# Substitutions in a nanobody against an ABM domain-containing protein

The target was an ABM domain-containing protein: MSTQANKPLTIVATIKAKPEHVEQVKTELLKLTAASQDDQGCIQYDLHQENANSNGFVVYEIWENNECLQQHVQSPHFQNYVQVTDGMVDEFVVTEMTVIS

The starting nanobody, numbered sequentially along its chain: EVQVVESGGGLVQPGGSLRLSCAASGFTFGGGRRSMAWYRQAPGNQHERVAIILLFGVTLYRDSVKGRFTISRDNAKNTGYLQMNSLKSEDTAVYYCATDTRENTPFSDNPEYWGQGTQVTVSS

Predicted complex (target, then binder):
């Protein structure tokens, strides 16, 4: 029996660290990634570094739904990431998407 | 036009409470990509950031106000708030709501838009 399934929420988060803070931001993103993979409703959470620009990072995320994403961003590990990296980042872009294939 | 307007200041005794409001127009806080901060300035001092509410509702506070002040926003009213409890004489200042309406940018150390300020005086 076929029913319309709730589609998961896809997130691409782009982070550009200030040049002088690249290693600290990378360290904090690795810690955030490890903790976030155990969050309720987290299907995928993978940290990438740009091949050409070492200060550029991308997190590719898939969440069961928006509520799970909201719980993630309220988590102690997410809030700690934001607090520690305050002032170290030039860009933080979040693109929310739905699979259409 | 982008505008923020503060209200709710006043005279209060030490230990008292006030709630400040920041009404926004010309943009929305509730786009998931915009932030708002409260600053304060006492005479002869520079502005200092007291509290900030960031993307996804993450909040940060100056150490001197942690546990006493709470920043929040109501997206339906397009209004931010600062609940100030256990007020002390050193909290006396003009309080400003500030925002940077640029999407996908960390909140600036020098926000682009500021309200006119609302005076908070803590005195016996």
């Amino acid at each position: 029996m076929s029913t319309q399934a709730n589609k998961p929420l896809t997130i691409v988060a782009t982070i550009k660290a200030k040049p002088e803070h690249v290693e600290q931001v990378k360290t904090e993103l690795l810690k955030l990634t490890a903790a976030s993979q155990d969050d309720q409703g987290c299907i995928q959470y993978d940290l990438h570094q740009e091949n050409a620009n070492s200060n550029g990072f991308v997190v590719y995320e898939i969440w069961e739904n928006n509520e799970c994403l909201q719980q993630h961003v309220q988590s102690p590990h997410f809030q700690n990431y934001v607090q520690v990296t305050d002032g170290m980042v030039d860009e933080f872009v979040v693109t929310e998407m739905t699979v259409i294939s | 036009e982008v505008q923020v307007v503060e209200s709710g200041g006043g005279l209060v005794q030490p230990g008292g409470s006030l709630r400040l409001s920041c009404a926004a127009s010309g943009f929305t806080f509730g786009g998931g990509r915009r932030s708002m901060a409260w600053y304060r300035q006492a005479p002869g001092n520079q502005h200092e950031r007291v509290a900030i509410i960031l993307l996804f509702g993450v909040t940060l506070y100056r150490d001197s106000v942690k546990g006493r002040f709470t920043i929040s926003r109501d997206n339906a009213k397009n209004t931010g708030y600062l609940q100030m409890n256990s007020l002390k004489s050193e909290d006396t200042a003009v309080y400003y709501c500030a925002t940077d309406t640029r999407e996908n940018t960390p909140f600036s150390d020098n926000p682009e838009y500021w309200g006119q300020g609302t005076q908070v005086t803590v005195s016996s």

Every structure and outcome described here was computed, and none was confirmed by experiment.

## Round 1: Serine in place of Arg33, tryptophan in place of Leu60

The binder's Arg33, in CDR1, grazed target residues Val93 through Glu96, while Leu60, in CDR2, rested against the target's Gln83 and Asp86. Weaker binding was computed for serine and tryptophan in their places, so the starting design was kept.

The variant could not be placed reliably on the target, and this round alone could not assign the loss to either substitution.

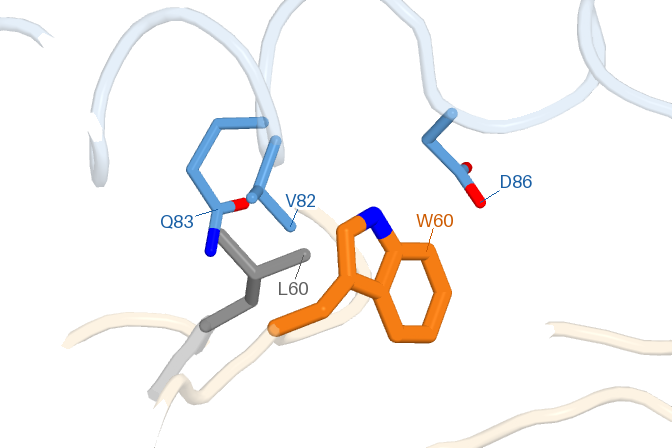
Tryptophan (orange) in place of the binder's Leu60 (gray), with target residues Val82, Gln83 and Asp86 (blue). Each close-up shows one of several predicted models, with close polar atoms joined by dashes; the discussion ignores those that don't recur across predictions.

## Round 2: Isoleucine in place of Arg33

The binder's Arg33, which only skimmed the target strand around Val94, was next changed alone. With isoleucine there, the binder appeared in the prediction to bind about as tightly, and the substitution was not kept.

Ile33 made no lasting contact. Elsewhere, the binder's Phe56 traded target Val94 for Leu69, and its Phe107 met target Phe92. The arginine's charge probably contributed little.

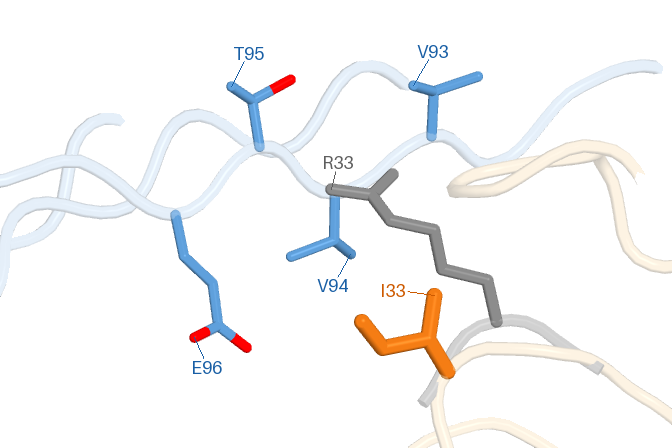
Isoleucine in place of Arg33, with target residues Val93, Val94, Thr95 and Glu96.

## Round 3: Tyrosine in place of Leu60

The binder's Leu60 lay against Gln83 in a target helix and Asp86 in the adjoining loop. Tyrosine in its place was expected to weaken binding, so leucine stayed.

No dependable pose emerged. A broad, rigid ring may have fitted this surface less well than leucine, which could also account for the result with tryptophan in round 1.

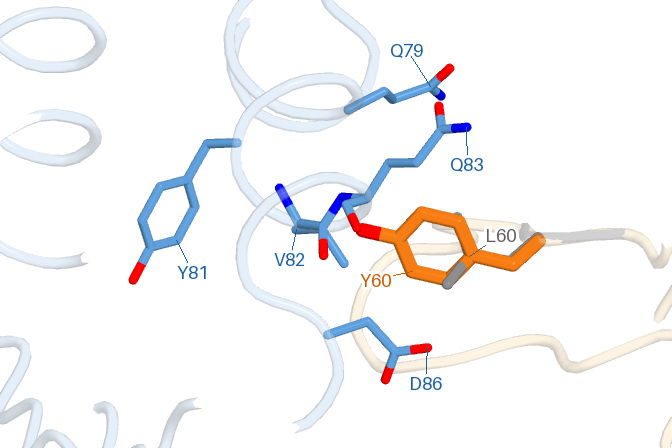
Tyrosine in place of Leu60, overlaid on the earlier pose, with target residues including Val82, Gln83 and Asp86.

## Round 4: Isoleucine in place of both Phe56 and Leu60

In the binder's CDR2, Phe56 touched the target's Val73 and Val94, and Leu60 touched Gln83 and Asp86. The double substitution was predicted to spare affinity, but with no clear gain it was not carried forward.

Ile56 retained target Val94 and formed a backbone hydrogen bond to Gln70, while Ile60 lay against target Val82 and Asp86. Both sites remained hydrophobic, which may explain the tolerance, although opposing effects could have cancelled.

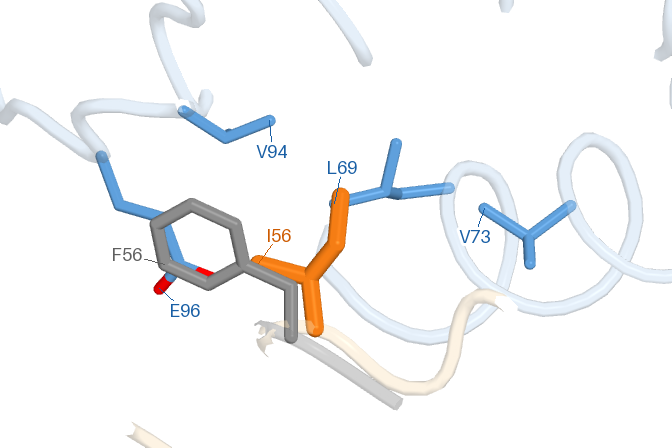
Isoleucine in place of Phe56, the old binder overlaid on the new pose, with target residues Leu69, Val73, Val94 and Glu96.

## Round 5: Asparagine in place of Leu55

The binder's Leu55, in CDR2, leaned on Phe92 in a target strand. The computed result for asparagine was weaker binding, and leucine was retained.

The variant had no trustworthy pose. Asparagine is close to leucine in size but polar, so its amide was probably a poor partner for this hydrophobic surface.

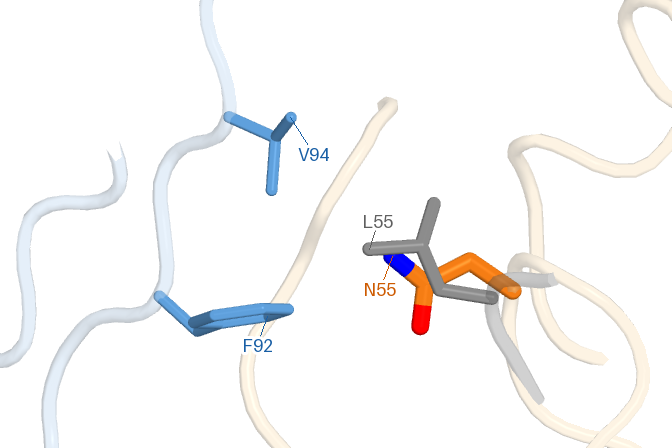
Asparagine in place of Leu55, overlaid on the earlier pose, with target residues Phe92 and Val94.

## Round 6: Glycine in place of Asn104, serine in place of Thr105

In the binder's CDR3, Asn104 sat against target Val93, and Thr105 brushed target Phe92. With glycine and serine, the modelled binder appeared to hold on about as tightly, and the pair was set aside.

Gly104 lightly touched target Phe92 and Val93, Ser105 just reached target Asp90, and the binder's Phe56 picked up target Leu69. Neither original side chain seemed essential.

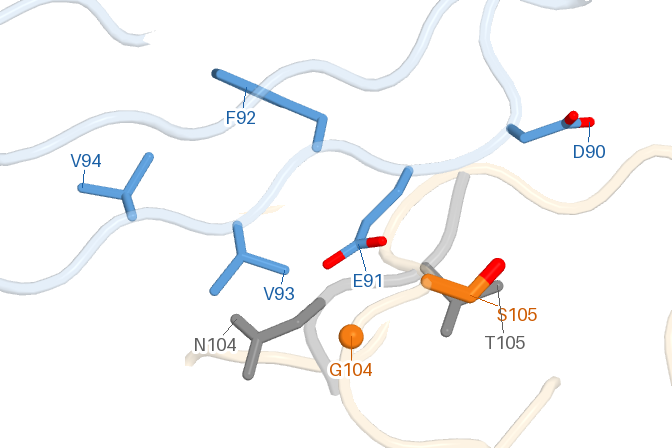
Glycine and serine in place of Asn104 and Thr105, with target residues Asp90 through Val94.

## Round 7: Histidine in place of Phe56

The binder's Phe56 spanned Val73 in a target helix and Val94 in a target strand. Histidine in its place was expected to weaken binding and was not adopted.

Its placement was too uncertain to read contacts from. Histidine keeps an aromatic ring, but a smaller and more polar one, which probably suited the two valines less well.

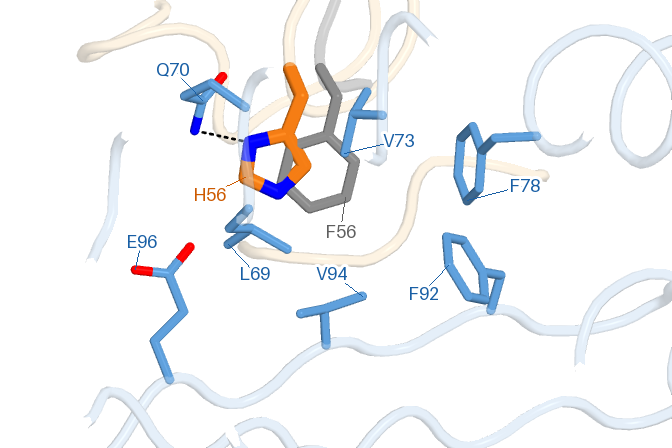
Histidine in place of Phe56, with target residues including Leu69, Val73, Val94 and Glu96.

## Round 8: Serine in place of Asn110

The binder's Asn110, in CDR3, had no consistent contact with the target. The serine substitution was predicted to leave affinity about the same, so asparagine stayed.

Ser110 found no steady partner either. Exchanging small polar residues outside the contact surface presumably changed little.

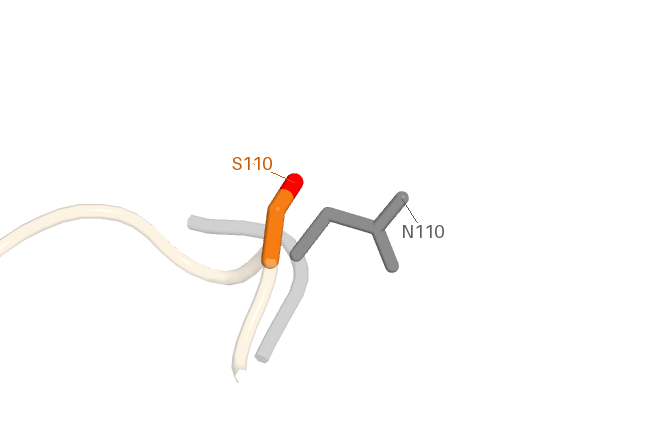
Serine in place of Asn110, the old binder overlaid on the new pose, with no target residue near enough to draw.

## Round 9: Histidine in place of Leu54

The binder's Leu54, in CDR2, made only glancing contact with target Val82. Essentially unaltered binding was computed for histidine, and the starting sequence remained the best design so far.

His54 settled more fully against that valine. The added contact may have been offset by the cost of partly burying a polar ring.

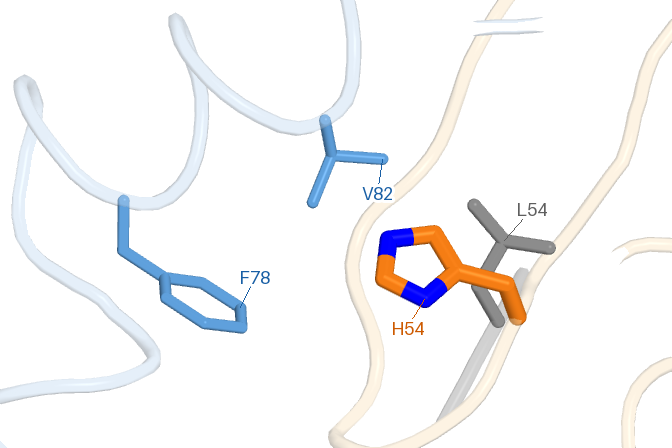
Histidine in place of Leu54, with target residues Phe78 and Val82.

## Round 10: Aspartate in place of both Phe56 and Asn104

The binder's Phe56 contacted target Val73 and Val94, and its Asn104 contacted target Val93. With two aspartates, the binder appeared in the prediction to bind far less tightly, and both were dropped.

No reliable pose was found. Burying negative charge against valines costs favorable interactions with water, a plausible reason for the loss, though the two substitutions' shares could not be separated.

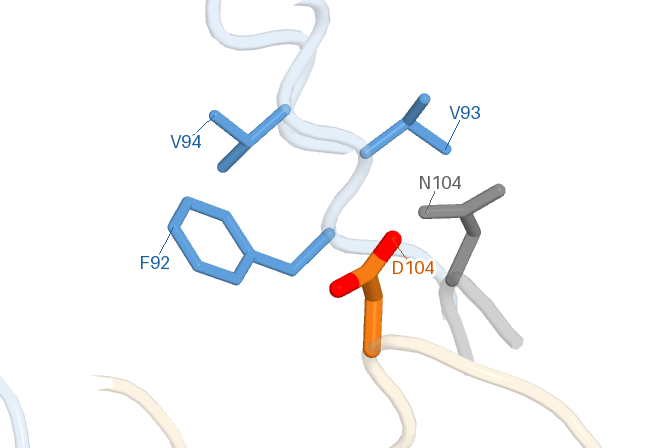
Aspartate in place of Asn104, overlaid on the earlier pose, with target residues Phe92, Val93 and Val94.

## Round 11: Serine in place of Thr105, phenylalanine in place of Pro106

In the binder's CDR3, Thr105 grazed target Phe92, and Pro106 lay along target Val89, Asp90 and Glu91. Serine and phenylalanine together were expected to improve binding greatly, and this variant became the best design so far.

Phe106 nestled against the target's Phe78, Val82, Phe92 and Val94, and its backbone hydrogen-bonded to that of Phe92. The binder's Ser108 gained a hydrogen bond to target Asp86, while Ser105 only skimmed target Phe92 and Val93. A ring bridging the hydrophobic faces of helix and strand offered a likely explanation, but this round established only the pair's effect.

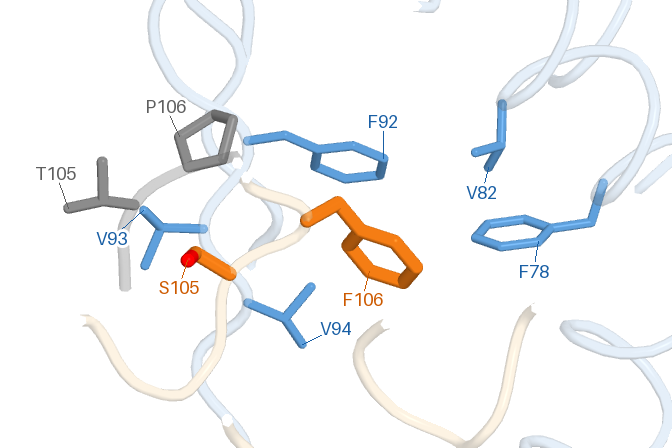
Serine and phenylalanine in place of Thr105 and Pro106, the old binder overlaid on the new pose, with target residues including Phe78, Val82, Phe92 and Val94.

## Round 12: Isoleucine in place of Phe106

The binder's new Phe106 touched target Phe78, Val82, Phe92 and Val94. The isoleucine substitution was predicted to compromise affinity severely, so phenylalanine stayed.

Ile106 kept the backbone hydrogen bond and packing with target Phe92 but lost the other three partners. The bond from binder Ser108 to target Asp86 also disappeared. Since Ser105 was unchanged, the comparison pointed to the ring's reach and shape, beyond hydrophobicity alone.

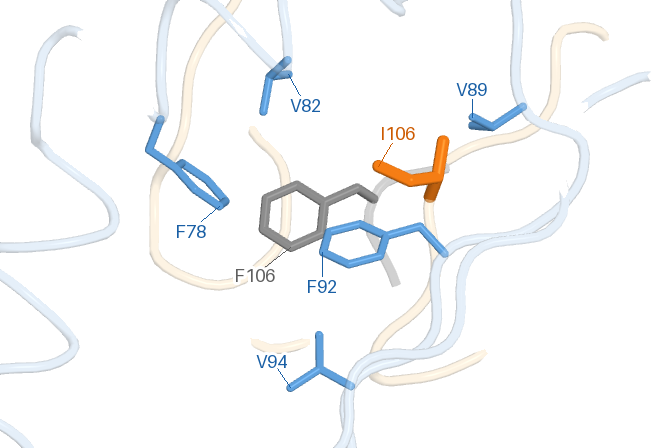
Isoleucine in place of Phe106, with target residues Phe78, Val82, Val89, Phe92 and Val94.

## Round 13: Tryptophan in place of Val58

The binder's Val58, in CDR2, sat against Phe78 and Val82 on a target helix. Much weaker binding was computed for tryptophan, and valine was retained.

Trp58 touched target Gln79 and Val82 but no longer packed against Phe78, and binder Ser108 lost its hydrogen bond to target Asp86. The indole was probably too large for the space that valine occupied.

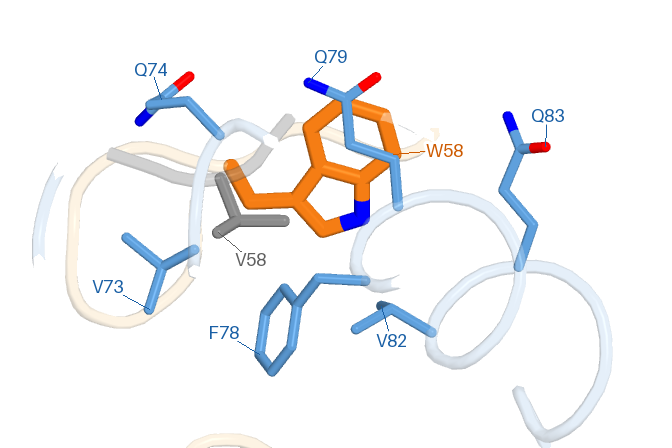
Tryptophan in place of Val58, with target residues including Phe78, Gln79 and Val82.

## Round 14: Phenylalanine in place of Leu60

In the best design so far, Leu60 contacted target Val82, Gln83 and Asp86. With phenylalanine there, the modelled binder appeared to bind far less tightly, and the substitution was discarded.

The pose shifted, leaving Phe60 with only target Val82. Binder Val58 lost that same valine, and Ser108 lost its bond to target Asp86. New contacts, from binder Asn104 to target Val94 and from binder Phe107 to target Val89 and Phe92, did not compensate. Taken with tyrosine and tryptophan, this suggested that aromatic bulk fitted poorly at position 60.

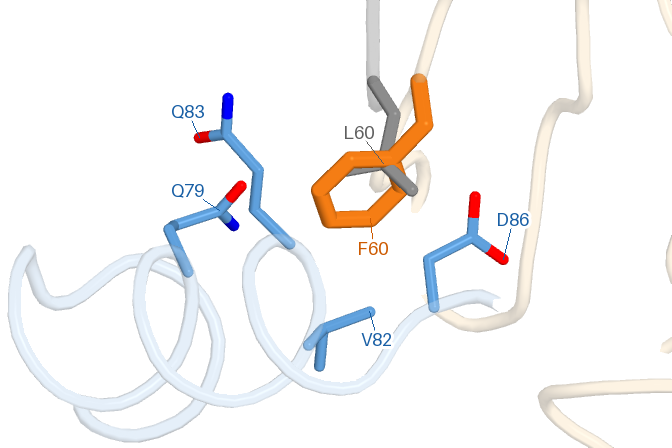
Phenylalanine in place of Leu60, with target residues Gln79, Val82, Gln83 and Asp86.

## Round 15: Tyrosine in place of Phe56

The binder's Phe56 now rested on target Val73 and made a backbone hydrogen bond to Gln74. Tyrosine in its place was expected to improve binding, and the variant became the best design so far.

Tyr56 kept both interactions, added packing against target Leu69, Val94 and Glu96, and hydrogen-bonded to that glutamate. It probably helped by preserving a full hydrophobic ring while offering a hydroxyl to a carboxylate at the edge of the patch.

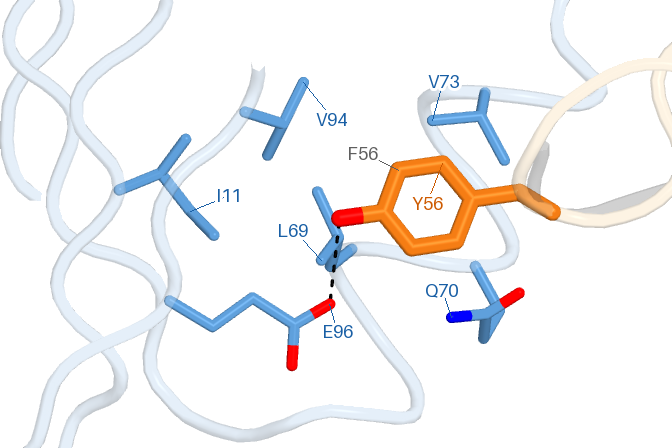
Tyrosine in place of Phe56, with target residues including Leu69, Val73, Val94 and Glu96.

## Round 16: Isoleucine in place of Leu55, tryptophan in place of Phe106

In the best design so far, Leu55 touched target Val94, and Phe106 touched target Phe78 and Phe92, with a backbone hydrogen bond to the latter. The double substitution was predicted to compromise affinity and was not kept.

Ile55 still met target Val94. Trp106 preserved both interactions with target Phe92 but exchanged Phe78 for Val82. The larger ring may have seated less well, although isoleucine's different branching could also have contributed.

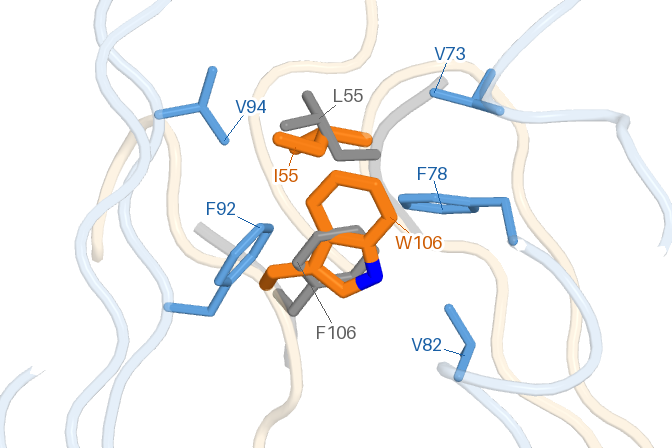
Isoleucine and tryptophan in place of Leu55 and Phe106, with target residues Val73, Phe78, Val82, Phe92 and Val94.

## The resulting design and the target's preferences

The best design overall carried serine in place of Thr105, phenylalanine in place of Pro106 and tyrosine in place of Phe56. It had a confidently modelled interface and was predicted to bind far more tightly than the starting nanobody.

Its sequence: EVQVVESGGGLVQPGGSLRLSCAASGFTFGGGRRSMAWYRQAPGNQHERVAIILLYGVTLYRDSVKGRFTISRDNAKNTGYLQMNSLKSEDTAVYYCATDTRENSFFSDNPEYWGQGTQVTVSS

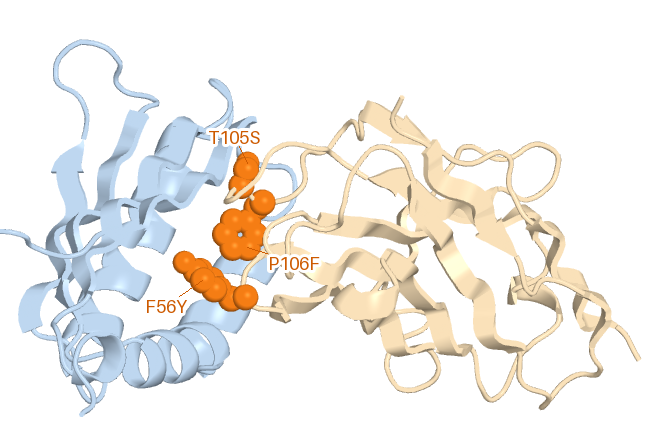
The final complex, with the target pale blue, the binder pale orange and the side chains that differ from the start as orange spheres.

The predictions favored a binder that covered the hydrophobic surface formed by the target's helices (Leu69, Val73, Phe78, Val82) and strand (Phe92, Val94). Phenylalanine served best at binder position 106, and tyrosine at position 56, where it also reached target Glu96. Around these rings, the preference was for modest aliphatic side chains, as in the binder's Leu55, Val58 and Leu60.

Polar contacts framed this core. The backbones of binder Asn104 and Phe106 paired with those of target Val94 and Phe92. The binder's framework Arg49 formed a salt bridge with target Asp86, and its Asp109 formed one with target Lys18, despite lying near the like charge of Asp86. Neither bridge was tested by substitution. Binder positions 33, 54 and 110 each tolerated a single substitution without benefit.

The predictions argued against aromatic bulk at binder positions 58 and 60, asparagine at 55, histidine at 56 and isoleucine at 106. They also disfavored two combinations: aspartates at 56 and 104, and isoleucine at 55 with tryptophan at 106. Overall, they favored hydrophobic side chains sized to each site, with polar groups placed where the target offered a partner.